The target is a bacterial protein containing a polymerase nucleotidyl transferase domain, a fold found in enzymes that attach nucleotides to other molecules. The sequence used here may be one domain of a longer chain.

Target sequence: MDQRQIEKPIKKFLSSIPKHVKVEKVVLFGSFSKNKATTASDIDVFIVSNSFIKWDEDKRLDMLYKASRFIEPEIHPWGITLDEWQSANEFSLIGQARKKGKSINYDP

The site combines a loop running from Ala88 to Ile94, the strand residues Phe46, Trp78 and Ile80, and two helix acids, Glu57 and Glu84. It is therefore a greasy surface with negative charge at its edge. A second loop, around Phe32 to Asn35, lies alongside.

The binder is a nanobody, a single antibody domain that binds through three variable loops, CDR1 to CDR3. Residues are numbered sequentially along each chain. Structures here are modelled, and whether a mutation helps, hurts or leaves binding unchanged is also computed, not measured.

Starting nanobody: QVQLVESGGGLVQPRGSLRLSCAASGFTFSIEFISWYRQAPGKEREMVSTINMGDGSANYSDSVKGRFTISRDNAKNTVYLHMNSLKPEDTAVYYCNAMTLFDAPWGQGTQVTVSS

The two are predicted to dock like this:
């Protein structure tokens, strides 16, 4: 799947996030970032925002899951704060996304 | 307390087989991937195989493809590495690693020695 094929699904997902959530970074990771994605592959998307500081994990996932509904290919979203993004263990899922993920230029 | 416990290592003849186990306990976050790494003396630790704990899909390094199989038992939070057609080059300490959202703890390792 080339970059143009995923740009439209990602923009649709991002436009569905409530406007009071200030998205600071968008990072793609997983099979897409290795250019091995198939039509059945999920897109792992990290949304980095300090709007999440007062939200527990369930609240973050509920909002992001609702924003990702009806999008193909399926988006597997993660909501994390800037501190969580920077401080996660380098071998964790976040740590690997920080090192190997593809940052998206996001202009609302 | 978070633990990963490897077992099943030992001394084996060339072309022999071993099954390693990695049992996980004490995790408060979901384990996304469990991976086997190995480290031979004087070498850097290298990935051998990884399994997605959600869907069971597996990946292998080129050096072990066709000889090793990774599998999971989610009910026991345990992952197995089935090693066949073993070669002296497979001699190493084998470590499992559990990738979670924020952390990636390691086990203590189990020695595999393939006689030459």
């Amino acid at each position: 799947m080339d970059q143009r094929q995923i740009e439209k699904p990602i923009k649709k997902f991002l436009s569905s996030i409530p406007k009071h959530v200030k998205v600071e970074k968008v990072v793609l990771f997983g099979s897409f970032s290795k250019n091995k994605a198939t039509t059945a592959s999920d897109i792992d998307v990290f949304i980095v925002s300090n709007s999440f500081i007062k939200w527990d994990e369930d609240k973050r996932l509920d909002m992001l899951y609702k924003a990702s509904r009806f999008i193909e290919p399926e988006i597997h979203p993660w909501g994390i704060t800037l501190d969580e993004w920077q401080s996660a263990n380098e071998f964790s899922l976040i740590g690997q996304a920080r090192k190997k993920g593809k940052s998206i230029n996001y202009d609302p | 307390q978070v633990q990963l416990v490897e077992s099943g290592g030992g001394l084996v003849q060339p072309r022999g087989s071993l099954r390693l186990s990695c049992a996980a306990s004490g995790f408060t976050f979901s384990i996304e991937f469990i991976s086997w790494y190995r480290q031979a003396p004087g070498k850097e630790r290298e990935m051998v195989s990884t399994i997605n704990m959600g869907d069971g899909s597996a990946n292998y390094s080129d050096s072990v493809k066709g000889r090793f199989t990774i599998s999971r038992d989610n009910a026991k939070n345990t992952v197995y590495l089935h090693m066949n057609s073993l070669k002296p080059e497979d001699t190493a300490v084998y470590y499992c690693n559990a990738m979670t959202l924020f952390d990636a703890p390691w086990g203590q390792g189990t020695q595999v020695t393939v006689s030459s």

This is the first reference. Each round mutates the current reference, which is replaced only when a variant is predicted to bind better.

## Round 1: leucine 101 to tyrosine

Problem: Leu101, in the binder's CDR3, packs against the target's Trp78, Leu93 and Ile94, while its backbone hydrogen-bonds to Ser92 and Ile94. What happens when leucine 101 to tyrosine puts a larger, partly polar ring here?

Solution: The mutation is predicted to diminish binding greatly, so the reference stays. The model finds no reliable placement for the variant, leaving no new contacts to read. The bulkier ring may not fit where leucine does.

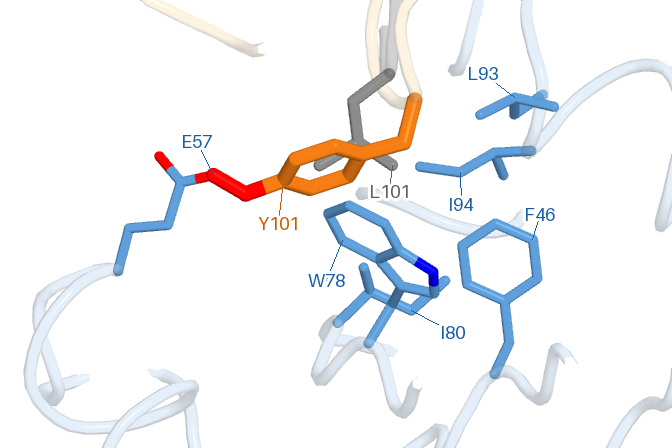
Leucine 101 to tyrosine, with the old side chain in gray, the new one in orange and target residues in blue, including Trp78, Leu93 and Ile94. In every panel, a dashed line is a polar contact in that particular model; the text goes by what most predictions agree on, which may be fewer bonds.

## Round 2: methionine 99 to isoleucine

Problem: Met99, in CDR3, packs on the target's Ser92 and Leu93. Can methionine 99 to isoleucine, a swap of one greasy side chain for a stiffer, branched one, serve this spot?

Solution: Predicted binding is stronger, and the variant becomes the reference. Ile99 keeps Ser92 and Leu93 and adds the target's Phe32, as the modelled pose shifts. A compact greasy side chain probably suits these largely nonpolar neighbors.

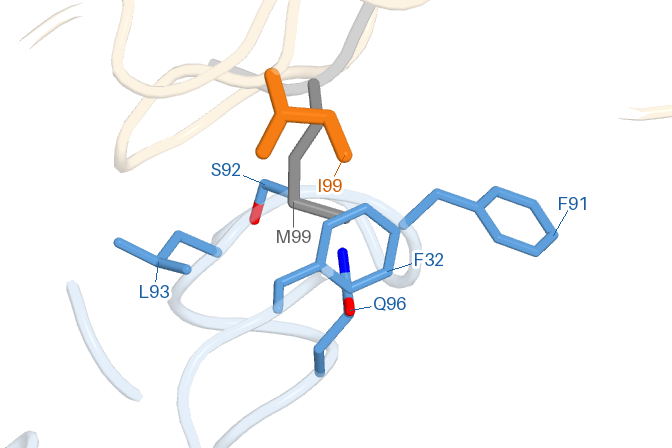
Methionine 99 to isoleucine, shown near the target's Phe32, Ser92 and Leu93.

## Round 3: leucine 101 to glutamate

Problem: In the new reference, Leu101 also reaches the target's Ile80, besides Trp78, Leu93 and Ile94, and keeps its backbone bonds. How does this pocket receive a charge, through leucine 101 to glutamate?

Solution: Predicted binding is much weaker, and the reference is unchanged. No dependable pose emerges. The likely reason is that a negative charge is poorly matched to such greasy surroundings.

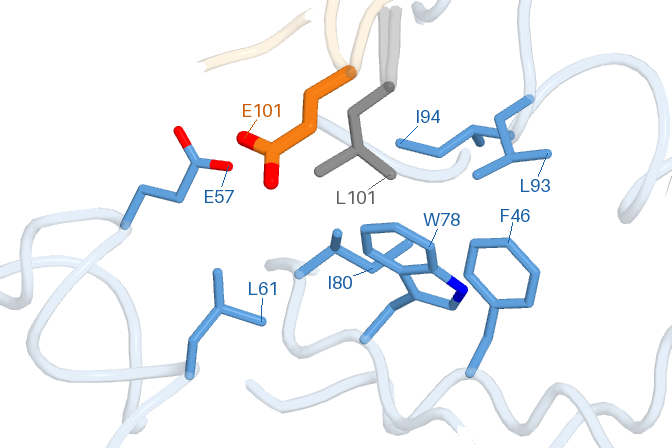
Leucine 101 to glutamate, laid onto the earlier design's pose, near the target's Trp78, Ile80, Leu93 and Ile94.

## Round 4: phenylalanine 29 to leucine, with leucine 101 to tyrosine

Problem: Tyrosine returns at 101, now in the improved reference and alongside phenylalanine 29 to leucine. Phe29, in CDR1, packs on the target's Glu57; Leu101 sits in its greasy pocket as before. Does the combination change the picture?

Solution: The pair is predicted to diminish binding greatly and is not carried forward. Again the model cannot place the binder with confidence. Tyrosine at 101 fared as badly alone, so its size may be the obstacle here too, but the share due to leucine 29 is unknown.

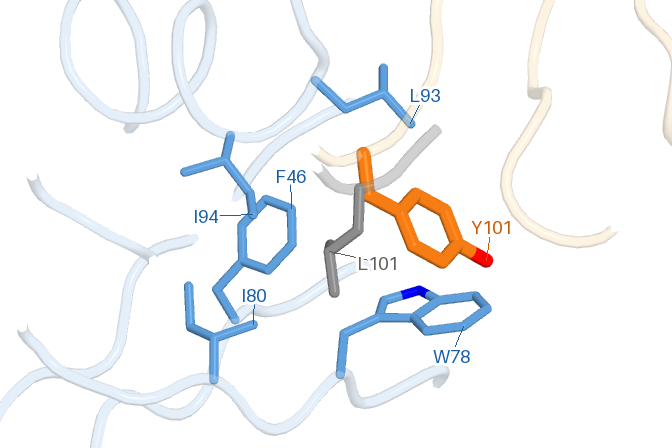
Leucine 101 to tyrosine from the paired variant, near the target's Phe46, Trp78, Ile80, Leu93 and Ile94.

## Round 5: threonine 100 to isoleucine

Problem: Thr100, in CDR3, meets the target through a backbone-to-backbone hydrogen bond with Leu93. Its side chain has no listed contact. Would threonine 100 to isoleucine, which trades a polar group for a greasy one, matter?

Solution: It is predicted to diminish binding, so Thr100 remains in the reference. The backbone bond survives, but neighboring Leu101 gains the target's Phe46 and loses Leu93. That disturbance next door may explain the cost.

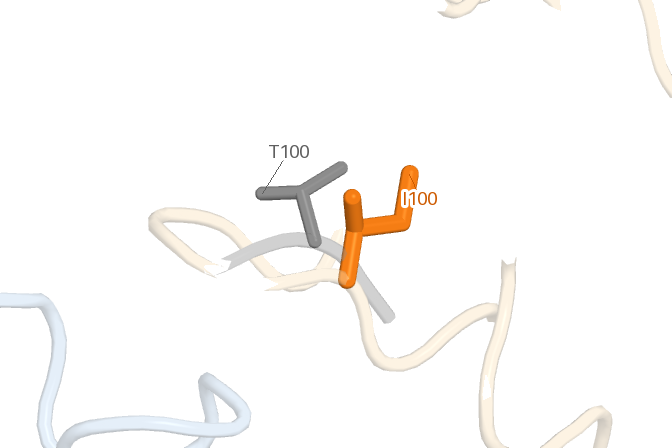
Threonine 100 to isoleucine, with no target residue close enough to be drawn.

## Round 6: phenylalanine 33 to valine, with phenylalanine 102 to aspartate

Problem: The binder's Phe33, in CDR1, packs on the target's Phe32. Its Phe102, in CDR3, packs on Glu84 and Ile94 and makes a backbone-to-backbone hydrogen bond with Asn89. Phenylalanine 33 to valine shrinks the first; phenylalanine 102 to aspartate gives the second a charge. How do they fare together?

Solution: Predicted binding is far weaker, and the reference holds. The model offers no trustworthy pose. An acid placed near Glu84 would probably be repelled, though the two mutations cannot be separated.

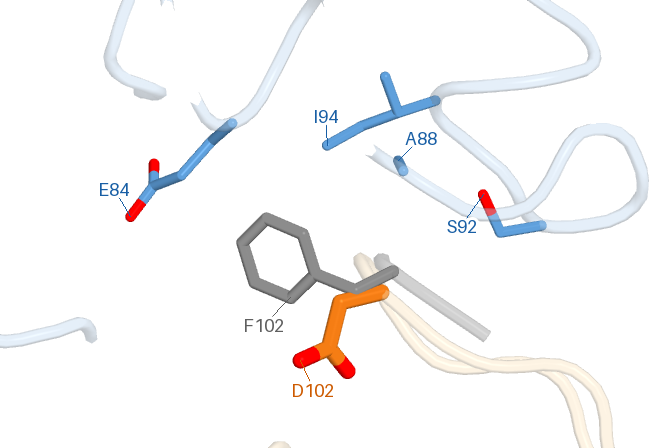
Phenylalanine 102 to aspartate, laid onto the earlier design's pose, near the target's Glu84 and Ile94.

## Round 7: alanine 58 to threonine

Problem: Ala58, in CDR2, has no lasting contact with the target. What does alanine 58 to threonine, a slightly larger and more polar choice, do there?

Solution: Predicted binding is essentially unchanged, and the reference keeps Ala58. Thr58 gains no lasting contact either, which fits a position that sits apart from the interface.

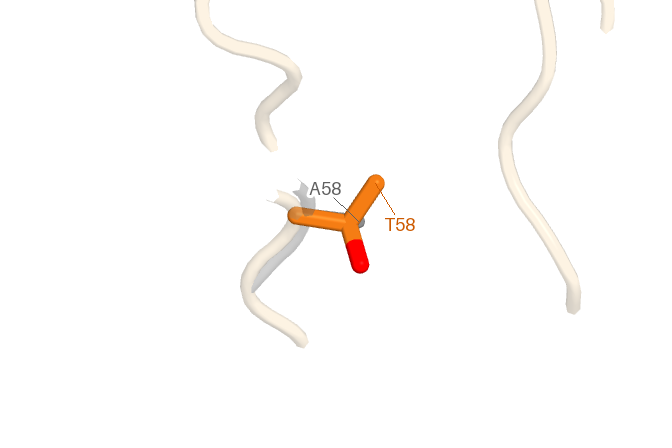
Alanine 58 to threonine, with the old binder laid onto the new pose and no target residue close enough to be drawn.

## Round 8: aspartate 103 to tyrosine

Problem: Asp103, in CDR3, only grazes the target's Asn89 and Ser92. Could aspartate 103 to tyrosine, which replaces a charge with a large ring, make more of the spot?

Solution: Predicted binding is weaker, so Asp103 stays in the reference. Tyr103 still only brushes Asn89 and Ser92, while Leu101 gains the target's Phe46. These contacts do not account for the loss.

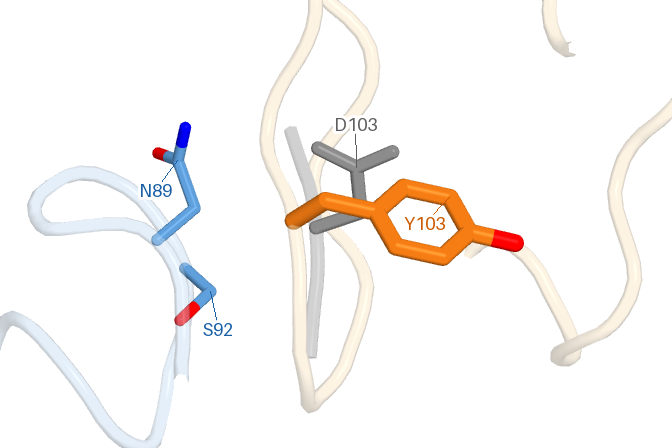
Aspartate 103 to tyrosine, near the target's Asn89 and Ser92.

## Round 9: leucine 101 to proline

Problem: Leu101 combines greasy packing on Trp78, Ile80, Leu93 and Ile94 with backbone hydrogen bonds to Ser92 and Ile94. Is leucine 101 to proline, still nonpolar but rigid, an adequate stand-in?

Solution: The mutation is predicted to diminish binding severely, and the reference does not move. The variant has no pose worth trusting. Proline's ring restricts the backbone, which probably clashes with the role the backbone plays here.

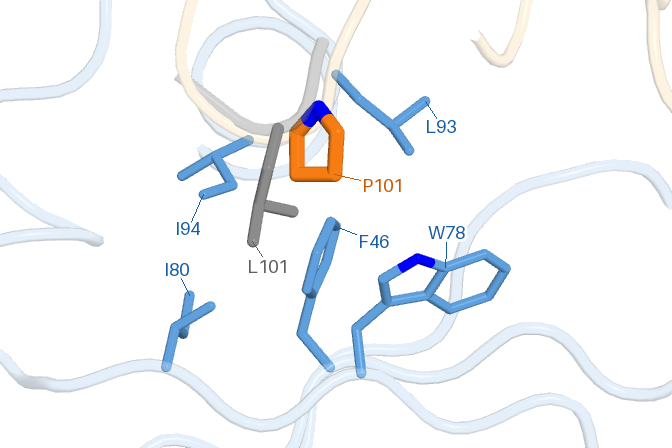
Leucine 101 to proline, near the target's Phe46, Trp78, Ile80, Leu93 and Ile94.

## Round 10: serine 30 to glutamate

Problem: Ser30, in CDR1, lightly touches the target's Glu57. What follows from serine 30 to glutamate, which brings a longer, negatively charged side chain?

Solution: Predicted binding is much weaker, and Ser30 is retained. No confident placement is found. Two negative charges near each other would be expected to repel, a plausible cause.

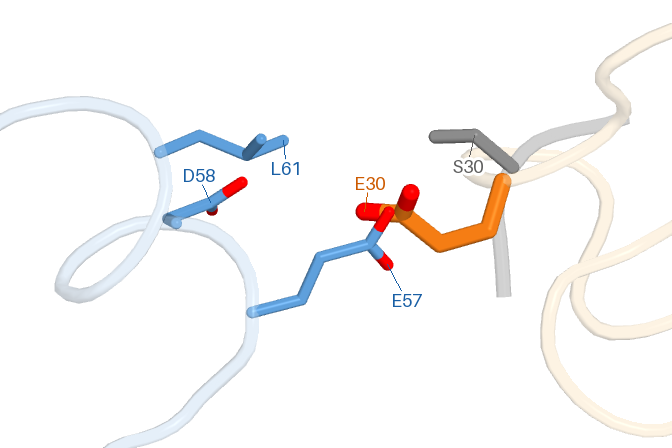
Serine 30 to glutamate, laid onto the earlier design's pose, near the target's Glu57, Asp58 and Leu61.

## Round 11: alanine 104 to tryptophan

Problem: Ala104, in CDR3, packs on the target's Phe91. Does alanine 104 to tryptophan, offering a broad aromatic surface to an aromatic neighbor, work at this point?

Solution: It is predicted to diminish binding greatly, leaving the reference as it was. The modelled complex is not settled enough to show contacts. Tryptophan is probably too large for a space that alanine fills.

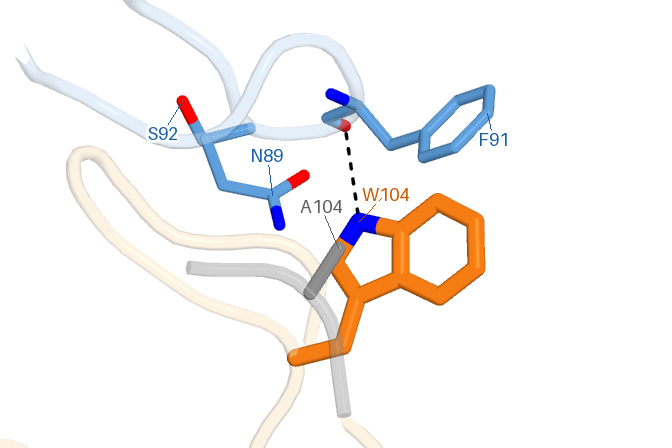
Alanine 104 to tryptophan, near the target's Asn89, Phe91 and Ser92.

## Round 12: threonine 100 to glycine

Problem: Thr100 still contributes its backbone bond to the target's Leu93. If the side chain touches nothing, can threonine 100 to glycine remove it freely?

Solution: Predicted binding falls sharply, and the reference keeps threonine. The pose is no longer reliable. Glycine makes a chain more flexible, so the loop may hold its shape less well.

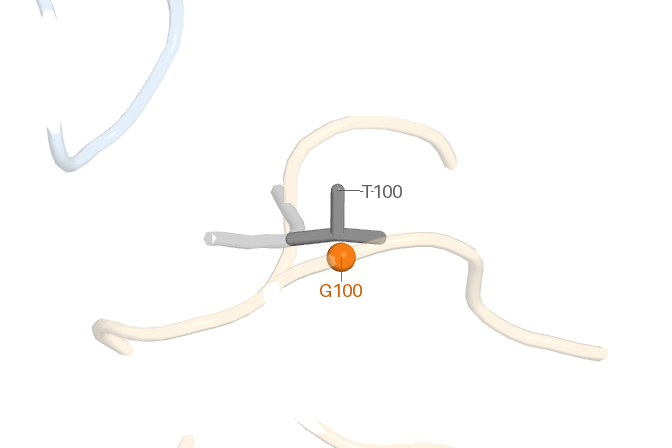
Threonine 100 to glycine, with no target residue close enough to be drawn.

## Round 13: phenylalanine 102 to tyrosine

Problem: Phe102 packs on the target's Glu84 and Ile94 and bonds to Asn89 through its backbone. What does phenylalanine 102 to tyrosine, which keeps the ring and adds a hydroxyl, change?

Solution: The mutation is predicted to boost binding and enters the reference. Tyr102 keeps the earlier contacts, packs on Glu57 and hydrogen-bonds to it, while the binder's Phe29 lets go of Glu57. The new polar bond to an acid is the likely gain.

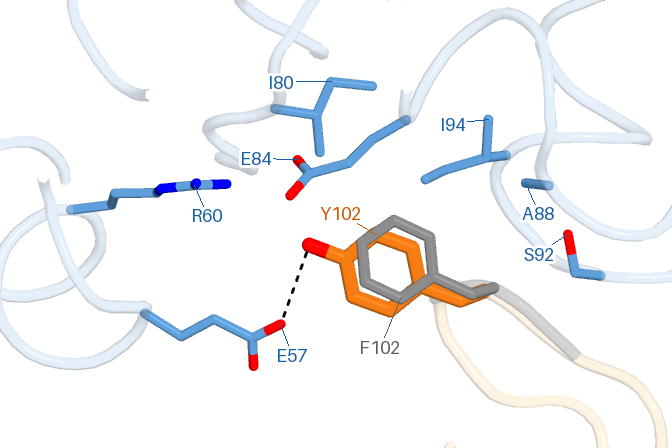
Phenylalanine 102 to tyrosine, near the target's Glu57, Glu84 and Ile94.

## Round 14: glutamate 32 to phenylalanine, with alanine 58 to threonine

Problem: Glu32, in CDR1, packs on the target's Trp78, while Ala58 has no lasting contact. How does the reference respond to glutamate 32 to phenylalanine together with alanine 58 to threonine?

Solution: Predicted binding is stronger, and both mutations are carried forward. Phe32 of the binder keeps Trp78 and adds Leu93; Thr58 still touches nothing steadily. Since threonine 58 alone made no real difference earlier, the aromatic-for-acid swap on a greasy surface probably matters more.

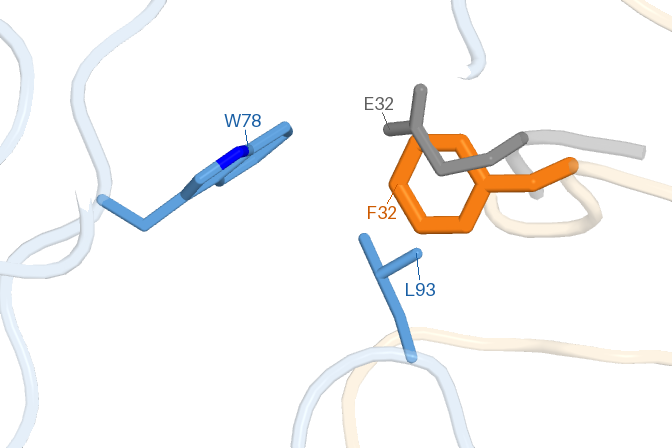
Glutamate 32 to phenylalanine, near the target's Trp78 and Leu93.

## Round 15: phenylalanine 29 to serine

Problem: Phe29 no longer has a lasting target contact. Is its large ring still needed, or will phenylalanine 29 to serine do?

Solution: Predicted binding stays about level, and the reference retains Phe29. Ser29 makes no steady contact either, consistent with a side chain that adds little in this pose.

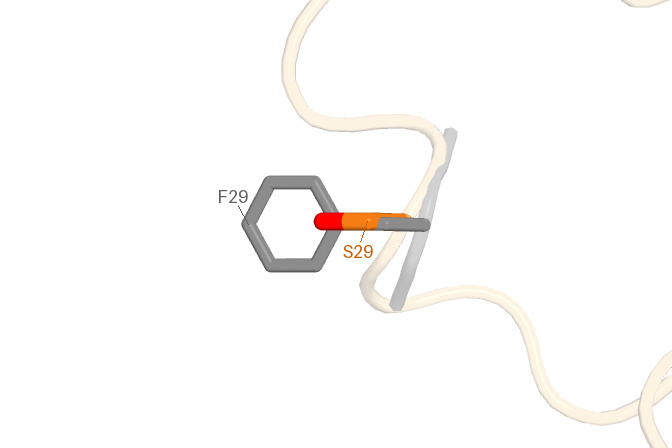
Phenylalanine 29 to serine, with no target residue close enough to be drawn.

## Round 16: aspartate 55 to isoleucine, with leucine 101 to phenylalanine

Problem: Asp55, in CDR2, skims the target's Ser33, Lys34 and Asn35. Leu101 packs on Trp78, Leu93 and Ile94. What do aspartate 55 to isoleucine and leucine 101 to phenylalanine do as a pair?

Solution: Together they are predicted to diminish binding greatly, so neither is kept. Phe101 holds all of leucine's contacts and adds Phe46, but Ile55 loses its light touch and Tyr102 stops packing on Glu57. Losing a negative charge near Lys34 may contribute; the contacts do not settle which mutation is to blame.

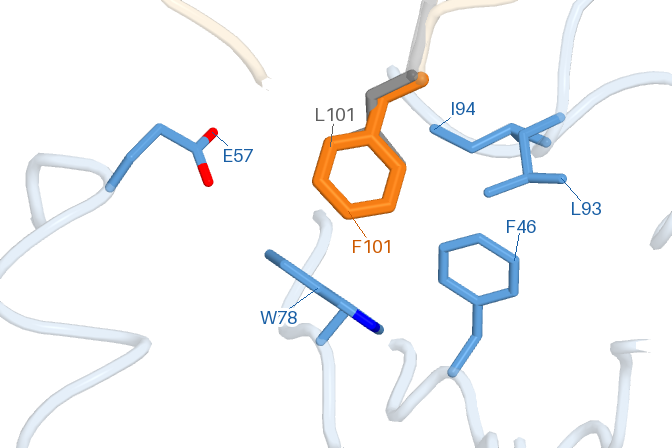
Leucine 101 to phenylalanine, near the target's Phe46, Trp78, Leu93 and Ile94.

## Round 17: leucine 101 to serine

Problem: Leu101 joins side-chain packing on Trp78, Leu93 and Ile94 to backbone bonds with Ser92 and Ile94. Are the backbone bonds enough after leucine 101 to serine?

Solution: Predicted binding is far weaker, and leucine stays. Ser101 preserves both backbone bonds but loses the packing, and Tyr102 no longer packs on Glu57. A small polar side chain probably cannot replace leucine's greasy contact.

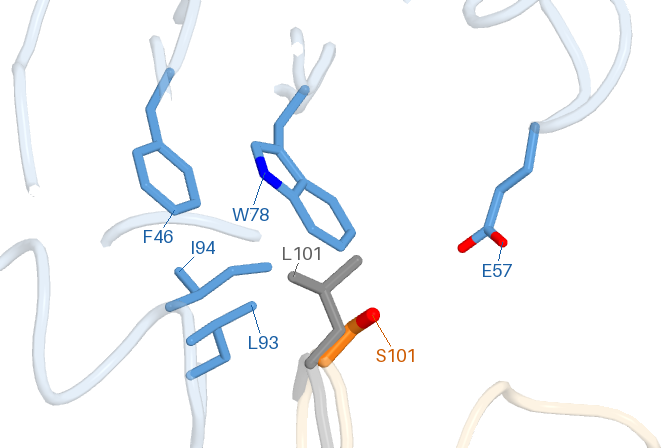
Leucine 101 to serine, near the target's Trp78, Leu93 and Ile94.

## Round 18: tyrosine 102 to tryptophan, with aspartate 103 to tyrosine

Problem: Tyr102 hydrogen-bonds to the target's Glu57 and packs on Glu57, Glu84 and Ile94; Asp103 merely grazes Asn89 and Ser92. Can tyrosine 102 to tryptophan and aspartate 103 to tyrosine improve this stretch?

Solution: The pair is predicted to diminish binding greatly, and the reference stands. Trp102 gains a backbone bond to Ser92 but loses the Glu57 hydrogen bond and the Glu84 packing. That lost bond may weigh heavily, although tyrosine 103 was already unfavorable alone.

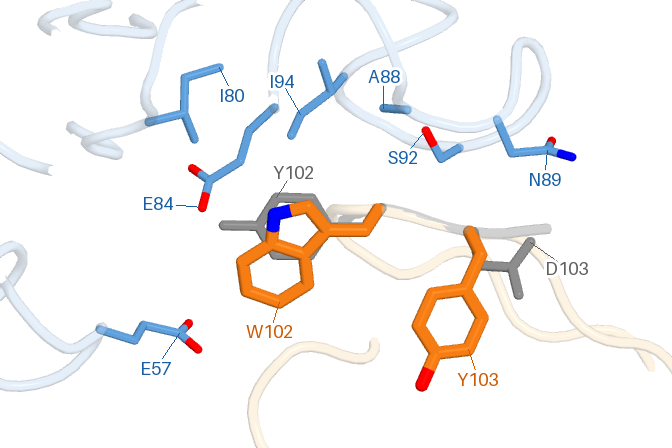
Tyrosine 102 to tryptophan and aspartate 103 to tyrosine, near the target's Glu57, Glu84, Asn89, Ser92 and Ile94.

## Round 19: asparagine 52 to tryptophan, with threonine 100 to isoleucine

Problem: Asn52, in CDR2, hydrogen-bonds through its side chain to the backbone of the target's Phe32. Thr100 keeps its backbone bond to Leu93. What do asparagine 52 to tryptophan and threonine 100 to isoleucine do jointly?

Solution: Predicted binding is weaker, and the reference is retained. Trp52 has no steady contact, so the Phe32 bond is gone; Leu101 trades Leu93 for Phe46, and Asp103 gains a bond to Asn89. Losing a polar bond is a likely cost, but isoleucine 100 was also unfavorable alone.

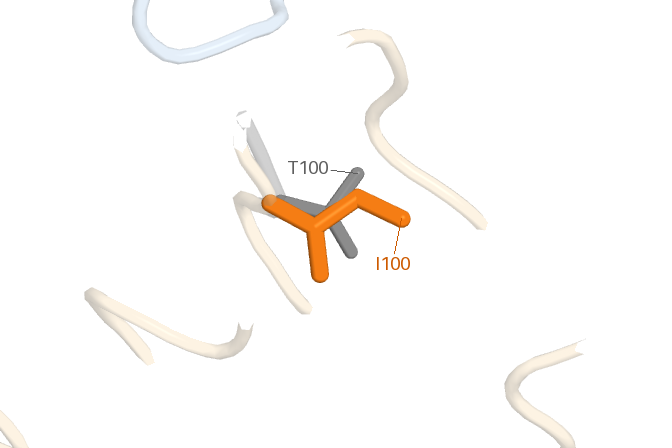
Threonine 100 to isoleucine from the paired variant, with no target residue close enough to be drawn.

## What this target wants from a binder

The best design is the reference set in round 14. It carries phenylalanine 32, threonine 58, isoleucine 99 and tyrosine 102, and is predicted to bind far better than the start, with moderate confidence in its modelled interface.

Final nanobody: QVQLVESGGGLVQPRGSLRLSCAASGFTFSIFFISWYRQAPGKEREMVSTINMGDGSTNYSDSVKGRFTISRDNAKNTVYLHMNSLKPEDTAVYYCNAITLYDAPWGQGTQVTVSS

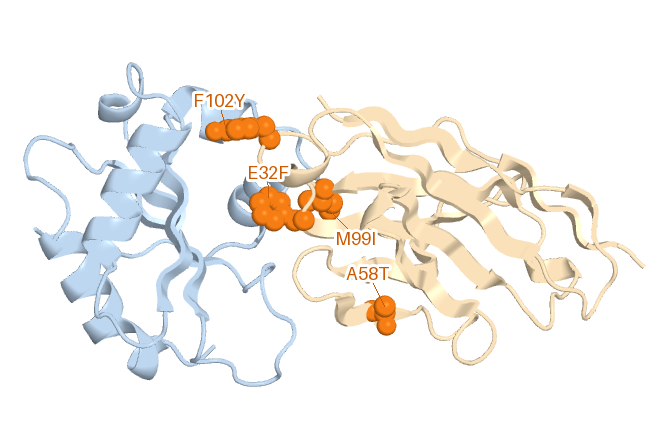
The whole final complex, with the target in pale blue, the binder in pale orange and the side chains that differ from the start as orange spheres.

The predictions favor a CDR3 that lays greasy side chains along the target's 92 to 94 stretch. Position 101 is the most exacting: leucine outranks every replacement tried, whether charged, polar, rigid or aromatic, though phenylalanine was tested only with a second mutation. Position 99 favors isoleucine over methionine. Position 102 wants an aromatic ring with a hydroxyl, able to pack and to hydrogen-bond to Glu57; aspartate and tryptophan fared badly there, each in a pair.

In CDR1, an aromatic residue at 32 suits Trp78 and Leu93, while an added acid at 30, near Glu57, is best avoided. Position 100 favors threonine over isoleucine or glycine, and 104 favors small alanine over tryptophan. Aspartate 103 is preferred to tyrosine for reasons the contacts leave unclear. Asparagine 52 looks worth keeping for its bond to Phe32, and phenylalanine 33 and aspartate 55 may be too, but all three were changed only in pairs. Positions 29 and 58 appear tolerant: serine at 29 and threonine at 58 each left predicted binding about the same.